User: What surface does this minibinder cover on the quinolone resistance protein from Amedibacterium intestinale?

The target, possibly one domain of the protein: MKEKIETPRMLKELVPLFDFHKEVCEESYLQGYSICDLLIEEEELPYLHLDSCYFKNCVFENCTCENIDMVDLIFENCEISNLHFLDGAVHRIQFKNCRCMGIEFSNCTLQNVMFINCNARYSNFSGSKLKQVYFKECELSSSSFVQCSFSKICFENCKLNESEFFNTSLHSVDFSTSSIDGIAVSQNMLEGAIVNSTQALELAKLLGLIIKEDI

The starting binder: MSEDEEEQEEELREAIEEVAEARDRVRAVADGDADDPEEREERKREFKEAKGEFYSALIRLFKVAVDGDVDEDEYADIAREYFREVREASRRVR

Modelled complex:
Amino acid sequence: MKEKIETPRMLKELVPLFDFHKEVCEESYLQGYSICDLLIEEEELPYLHLDSCYFKNCVFENCTCENIDMVDLIFENCEISNLHFLDGAVHRIQFKNCRCMGIEFSNCTLQNVMFINCNARYSNFSGSKLKQVYFKECELSSSSFVQCSFSKICFENCKLNESEFFNTSLHSVDFSTSSIDGIAVSQNMLEGAIVNSTQALELAKLLGLIIKEDI
Amino acid sequence: MSEDEEEQEEELREAIEEVAEARDRVRAVADGDADDPEEREERKREFKEAKGEFYSALIRLFKVAVDGDVDEDEYADIAREYFREVREASRRVR
């Protein structure tokens, strides 16, 4: 069942932006821009505020955005691997068909965020609060959700192999449509997790059970 | 009103007040006198710092609201007003 996720509240008219560096050097604030086909590199942007912006076919390289404030954004077909959004606020954002390998959302608060058909291998959400966050058809293998607070999180048809959930309550988290081979969890925080039969057998091994085939 | 709801409402009010105070600091720097090039450059630096503090306060407001399950509509109008005032101040410093 799809969670009720608010979508970005985009301005009706977006202004094309052609020089990202120039705009962020003058102000730590972008509102109402359409940003297409740009290479954005070597930016250190503390306290950047992004509001009602559409990024399409953009490549971000070697960028850091500590204390970022992101509201009402769409990233479509973007390369945003290894971006660091430390200590940020993330509200009503959609990432569609993005390559987000190693993306860092450490100590962030995310609400109403969708990742659709994204490659987020090695991503890091540690220490974050994820409220109404939806991952659909995402590659999340070897990702970290250590010390997170989840509320209404959804993983639909995702790959979560080798991902880490230490010190994160999995109550009401539905893994039944996703792969979770090698998932690392805190045994005392599995209560209320929703799994299918095959997954239940795998998790039983984490509890110290020895599973004999054909029993 | 339960004690938990009263505490959450107070935390929200405090967060909104922090944004208002940060907005006031931004406006105070923008309205300050800067009579020579060195003073104008210092004002620009102080203004940039004050804006950073304002955006940090907005981030904290969002985090408090999410923690308390507060609907954005309950504080959005006041946040938008403060943000608009900071933007107007930015134009005066440019």

Advisor: It covers a stretch of strands and loops, mainly with its second and third helices. In the middle, binder I59, F62 and V66 lie across a patch that includes target A89, V90, H91 and T109. Around them, binder acids pair with target R9, R92, K129 and K131, while binder F83 and R87 reach target Y29. The structures and all effects on binding are computed by a model, not measured.

User: What happens with the substitution E72M in helix 3?

Advisor: The candidate ranks far lower than the starting design. Binder E72 forms salt bridges with target R9 and R92 and rests against H91. Methionine has similar reach but no charge, so losing that pairing is the likely cause. The model cannot place this binder reliably, and E72 stays.

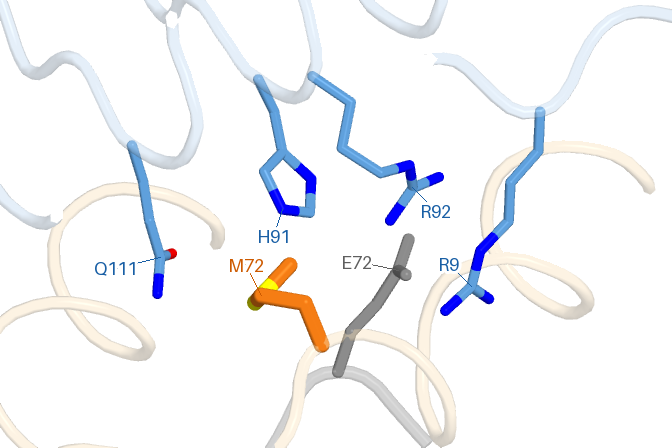
E72M beside target R9, H91 and R92, with the old side chain gray, the new one orange and target residues blue. In every panel, a dashed line is a polar contact in that particular model; only those that persist from model to model count as bonds in the text.

User: What about F62Y and D67E in helix 2, together with E72Q?

Advisor: They are predicted to be strongly deleterious, with no dependable binding arrangement. Tyrosine adds a hydroxyl where binder F62 meets target A89 and V90, glutamate lengthens the acid paired with target K129, and glutamine removes the charge facing the target arginines. That last loss echoes E72M, though any of them could contribute.

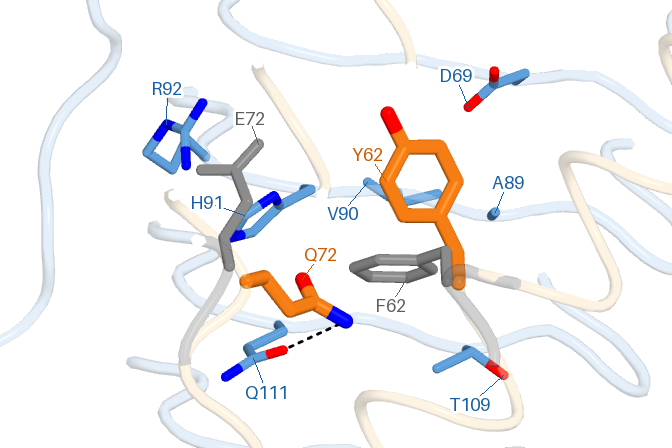
F62Y and E72Q with target A89, V90, H91 and R92.

User: How does Y55T in helix 2 fare?

Advisor: It ranks higher and becomes the best design so far. The tyrosine only grazes target S28, Y29 and Y47, whereas threonine sits against Y47 and hydrogen-bonds to its backbone. A short side chain with a hydroxyl close to the helix seems to fit here better than a large ring.

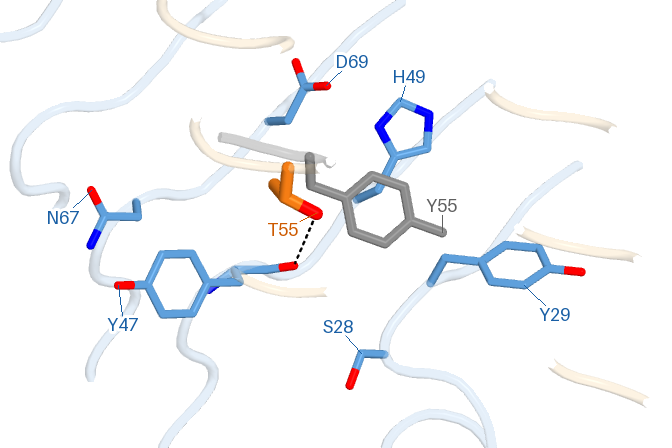
Y55T near target S28, Y29, Y47 and H49.

User: With T55 in place, what does K51W in helix 2 do?

Advisor: It is predicted to destabilize the complex greatly and is dropped. Binder K51 only brushes target E27 and S28, and the tryptophan version has no trustworthy placement. Such light contacts do not explain so large a fall.

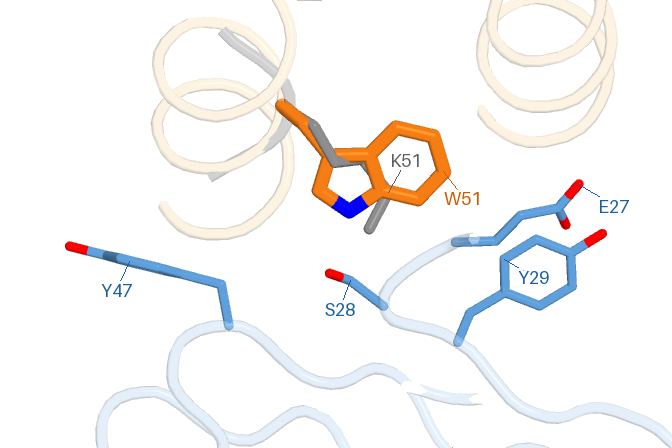
K51W laid onto the earlier design's pose, near target E27, S28, Y29 and Y47.

User: And F62N combined with F83I and R91M in helix 3?

Advisor: This candidate is far inferior by the score, and its position on the target is uncertain. Binder F62 covers the patch around target V90 and H91, F83 leans on target Y29 and H49, and R91 has no lasting partner. Removing both aromatic rings plausibly costs packing, but the effects cannot be separated.

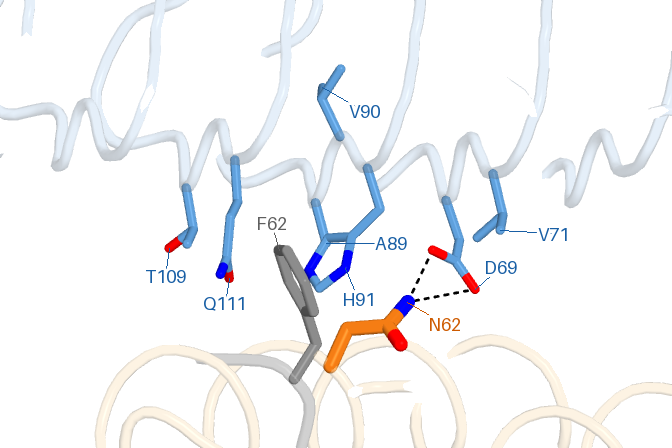
F62N among target A89, V90, H91, T109 and Q111.

User: What if the substitution is E72D alone?

Advisor: That is predicted to be neutral, so the best design so far keeps E72. Aspartate preserves the salt bridges to target R9 and R92 and adds a hydrogen bond to H91, while binder K63 loses its bond to the backbone of target N107. Set beside E72M, this suggests that charge matters more than length here.

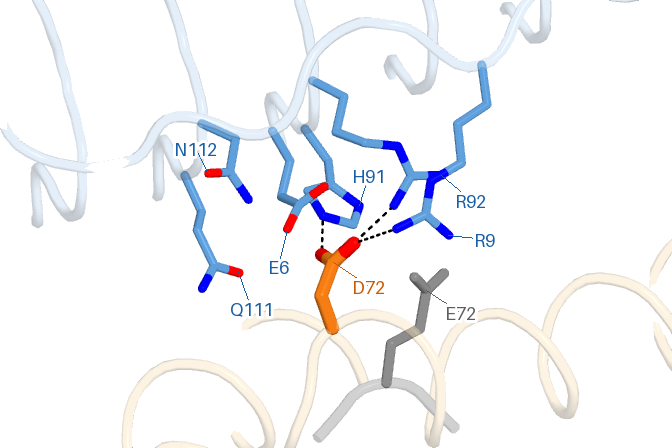
E72D with target R9, H91 and R92.

User: How do G52M, V66S and D67E, all in helix 2, compare?

Advisor: They rank far lower, and the model finds no convincing way to seat the binder. Binder V66 nestles among target T109, Q111, K129 and K131, and serine offers less nonpolar surface there. Methionine adds bulk where G52 skims target Y47, and D67E may shift the pairing with target K129. No single cause is isolated.

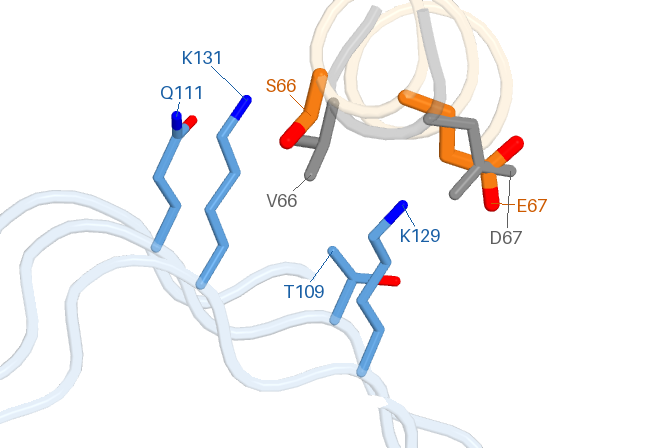
V66S and D67E laid onto the earlier design's pose, with target T109, Q111, K129 and K131.

User: What comes of I59Q and K63L in the same helix?

Advisor: The pair is predicted to be highly deleterious, leaving the new contacts unresolved. Binder I59 lies against target N67, D69 and A89, while K63 touches target T109 and bonds to the N107 backbone. Glutamine makes a packing position polar and leucine's side chain cannot donate a hydrogen bond, so either may hurt.

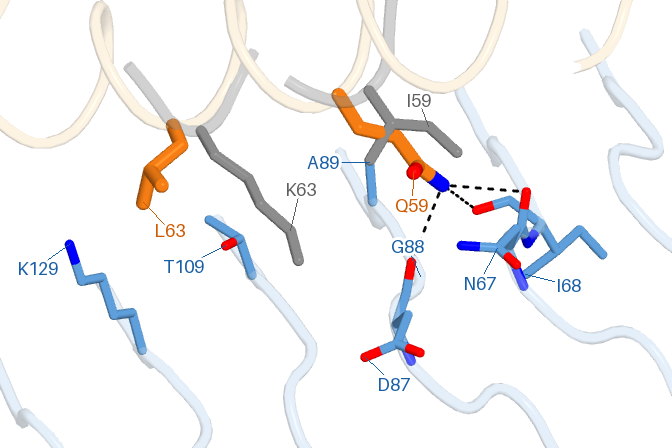
I59Q and K63L near target N67, G88, A89 and T109.

User: What about L58H in helix 2 with E72D and A76D in helix 3?

Advisor: This candidate ranks far higher, and all three substitutions carry forward. Binder L58 hardly reaches target D69, but histidine hydrogen-bonds to it. Binder D76 forms salt bridges with target R9 and R92, where alanine has no steady contact. Binder D72 keeps target R92 and bonds to H91 and N112, although it gives up R9 and sits near the like charge of E6. The backbone of binder V66 also gains a bond to target K131.

Since E72D alone is neutral, the gain probably involves H58, D76 or both, each offering a polar partner to charged target groups.

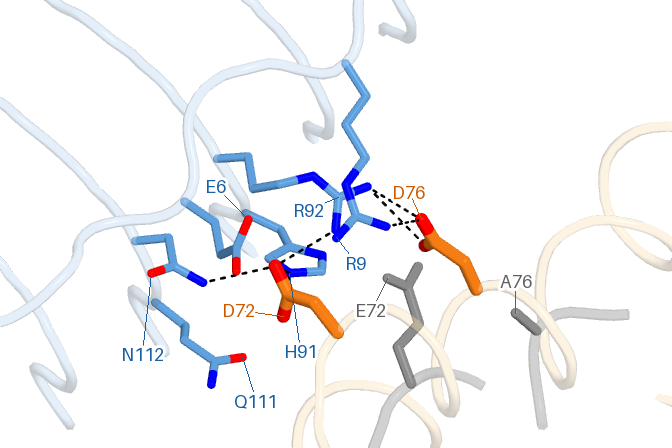
E72D and A76D with target E6, R9, H91, R92 and N112.

User: From there, what do V66I, D72E and, in helix 3, R87D do?

Advisor: They are predicted to destabilize the complex and are not kept. Binder I66 loses valine's packing and backbone bond with target K131. Binder E72 retains aspartate's polar partners, and D87 still touches target Y29, though it puts an acid in the region of target E27. The K131 loss or the charge reversal may outweigh new contacts, which include a salt bridge from binder R80 to target D51.

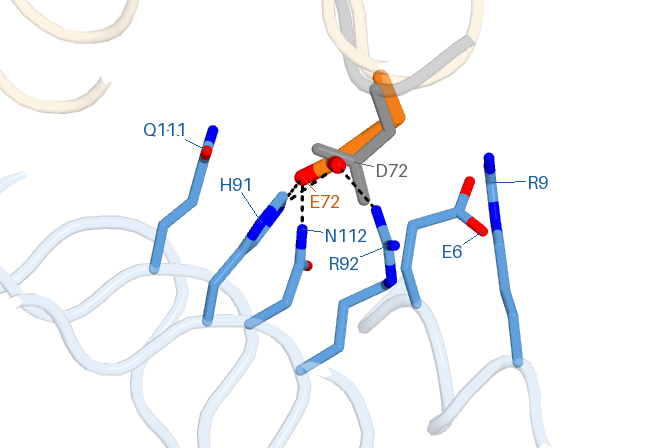
D72E beside target E6, H91, R92 and N112.

User: And F62L with D73Q in helix 3?

Advisor: The result is inferior by the score. Leucine keeps target A89, H91 and T109 but misses V90, and glutamine forfeits the salt bridge to target R9. Binder V66 also loses its packing on target K129 and its bond to K131. New contacts around target H49 apparently do not make up for these losses.

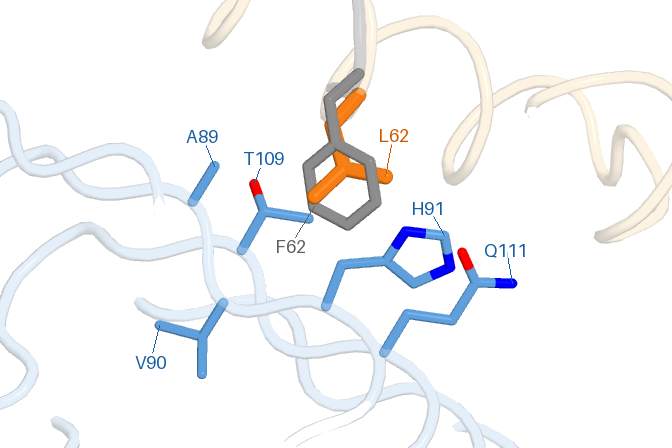
F62L with target A89, V90, H91 and T109.

User: How does helix 2 respond to F54D, H58M and I59L?

Advisor: The candidate ranks far below the best design so far. Methionine loses the hydrogen bond from binder H58 to target D69, and binder D72 loses its bond to target N112. Binder L59 keeps isoleucine's partners, and position 54 has no steady contact either way. This fits a useful role for H58 without proving it.

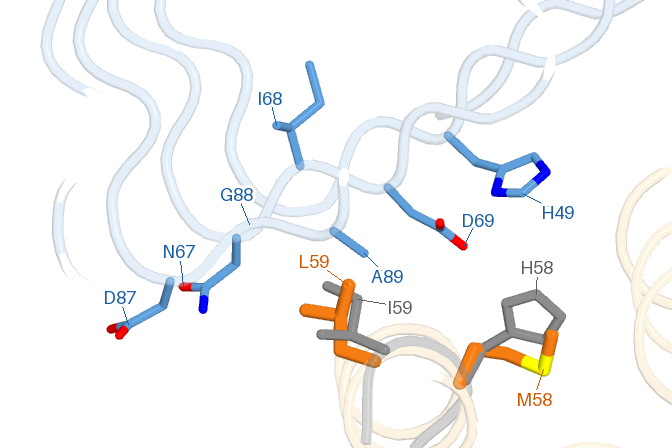
I59L and H58M near target N67, D69 and A89.

User: What does K63R do by itself?

Advisor: The ranking is essentially unchanged, and K63 stays. Arginine loses the bond to the backbone of target N107 and only grazes T109, which suggests that those lysine contacts contribute little.

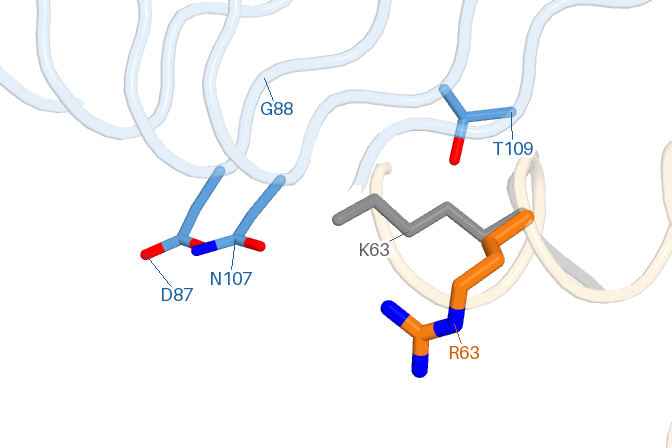
K63R beside target N107 and T109.

User: What about K51W together with F83K?

Advisor: The pair is predicted to be beneficial and joins the best design so far. Binder W51 spreads over target S28, Y29 and H49, keeping lysine's bond to the Y47 backbone but not the one to S28. Binder K83 trades phenylalanine's contact with target H49 for packing on Y29 and a salt bridge to target D69. Binder T55 gains a hydrogen bond to target H49.

K51W alone ranks far lower in the earlier design, so context matters. Replacing F83 may free room for the tryptophan, but positions 58, 72 and 76 also differ between those candidates.

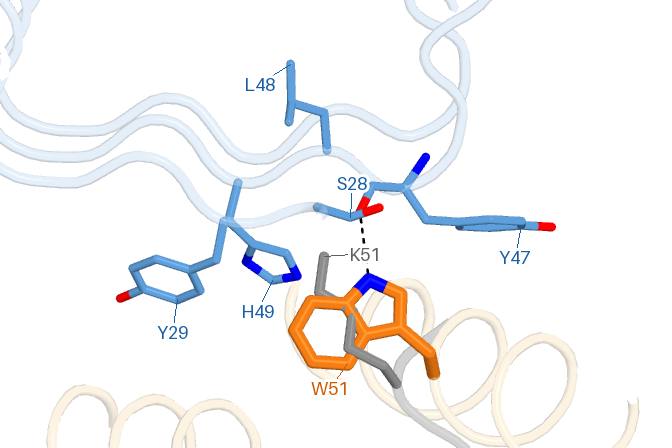
K51W with target S28, Y29, Y47 and H49.

User: How do G52E and K63S fare with D77P in helix 3?

Advisor: Together they are predicted to be neutral and are not adopted. Binder E52 settles against target Y47, and S63 hydrogen-bonds to target T109 and K129. However, binder V66 loses target K129, and D72 loses a salt bridge to target R9 that it has regained in the best design so far. Position 77 has no steady contact before or after. Gains and losses may cancel.

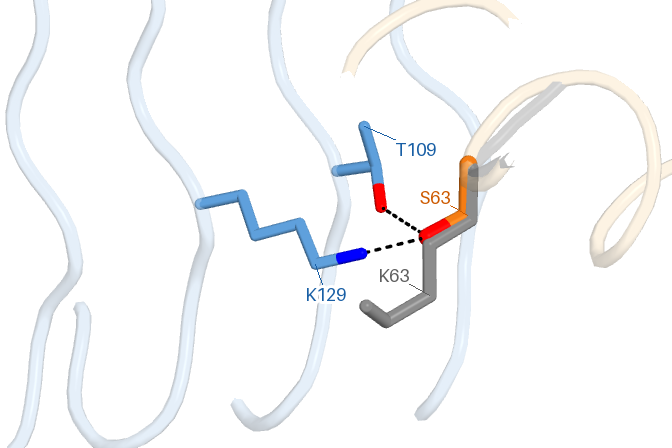
K63S beside target T109 and K129.

User: And E11R in helix 1 with Y75F in helix 3?

Advisor: This candidate ranks about level, so neither substitution is kept. Binder position 11 has no lasting target contact, and F75 retains only a light touch on target H91, where tyrosine packs. Binder R87 gains packing on target Q31 but leaves E27, and binder D72 loses target R9. These shifts appear tolerable.

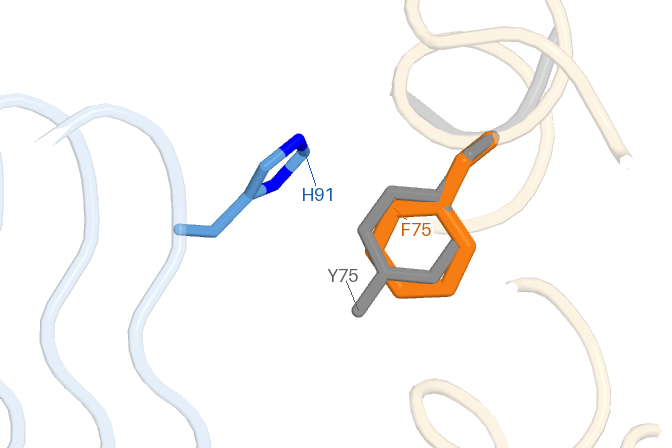
Y75F next to target H91.

User: Which design is best overall?

Advisor: It carries K51W, Y55T, L58H, E72D, A76D and F83K, ranks far higher than the start, and has a confidently predicted interface.

Its sequence: MSEDEEEQEEELREAIEEVAEARDRVRAVADGDADDPEEREERKREFKEAWGEFTSAHIRLFKVAVDGDVDDDEYDDIAREYKREVREASRRVR

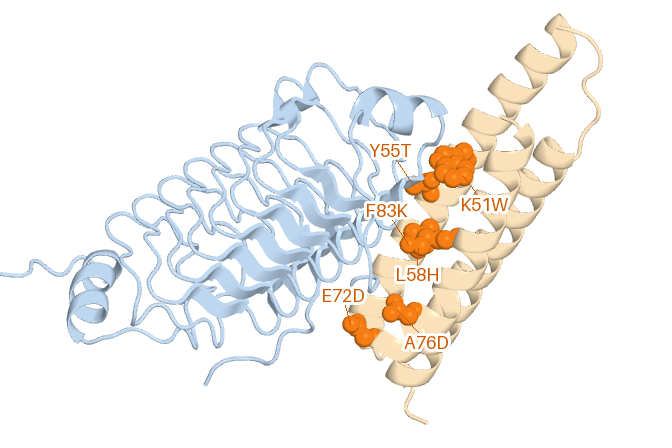
The whole final complex, with the target pale blue, the binder pale orange and side chains that differ from the start as orange spheres.

User: What does this target want from a binder?

Advisor: The predictions favor a nonpolar center on helix 2, with binder I59, F62 and V66 covering the surface from target A89 to Q111. Around it they favor acids: binder positions 72, 73 and 76 facing target R9 and R92, with binder D67 and D69 retained opposite target K129 and K131. Target D69 suits a hydrogen-bond donor and a positive charge, supplied by binder H58 and K83. Near target Y47 and H49, a small hydroxyl side chain is favored at binder position 55, while tryptophan at 51 is favored only in the later design that includes K83.

The predictions argue against removing the charge at binder position 72. Candidates that shrink F62, make 59 or 66 polar, or replace H58 also rank lower, though those warnings come from combined substitutions and are less certain.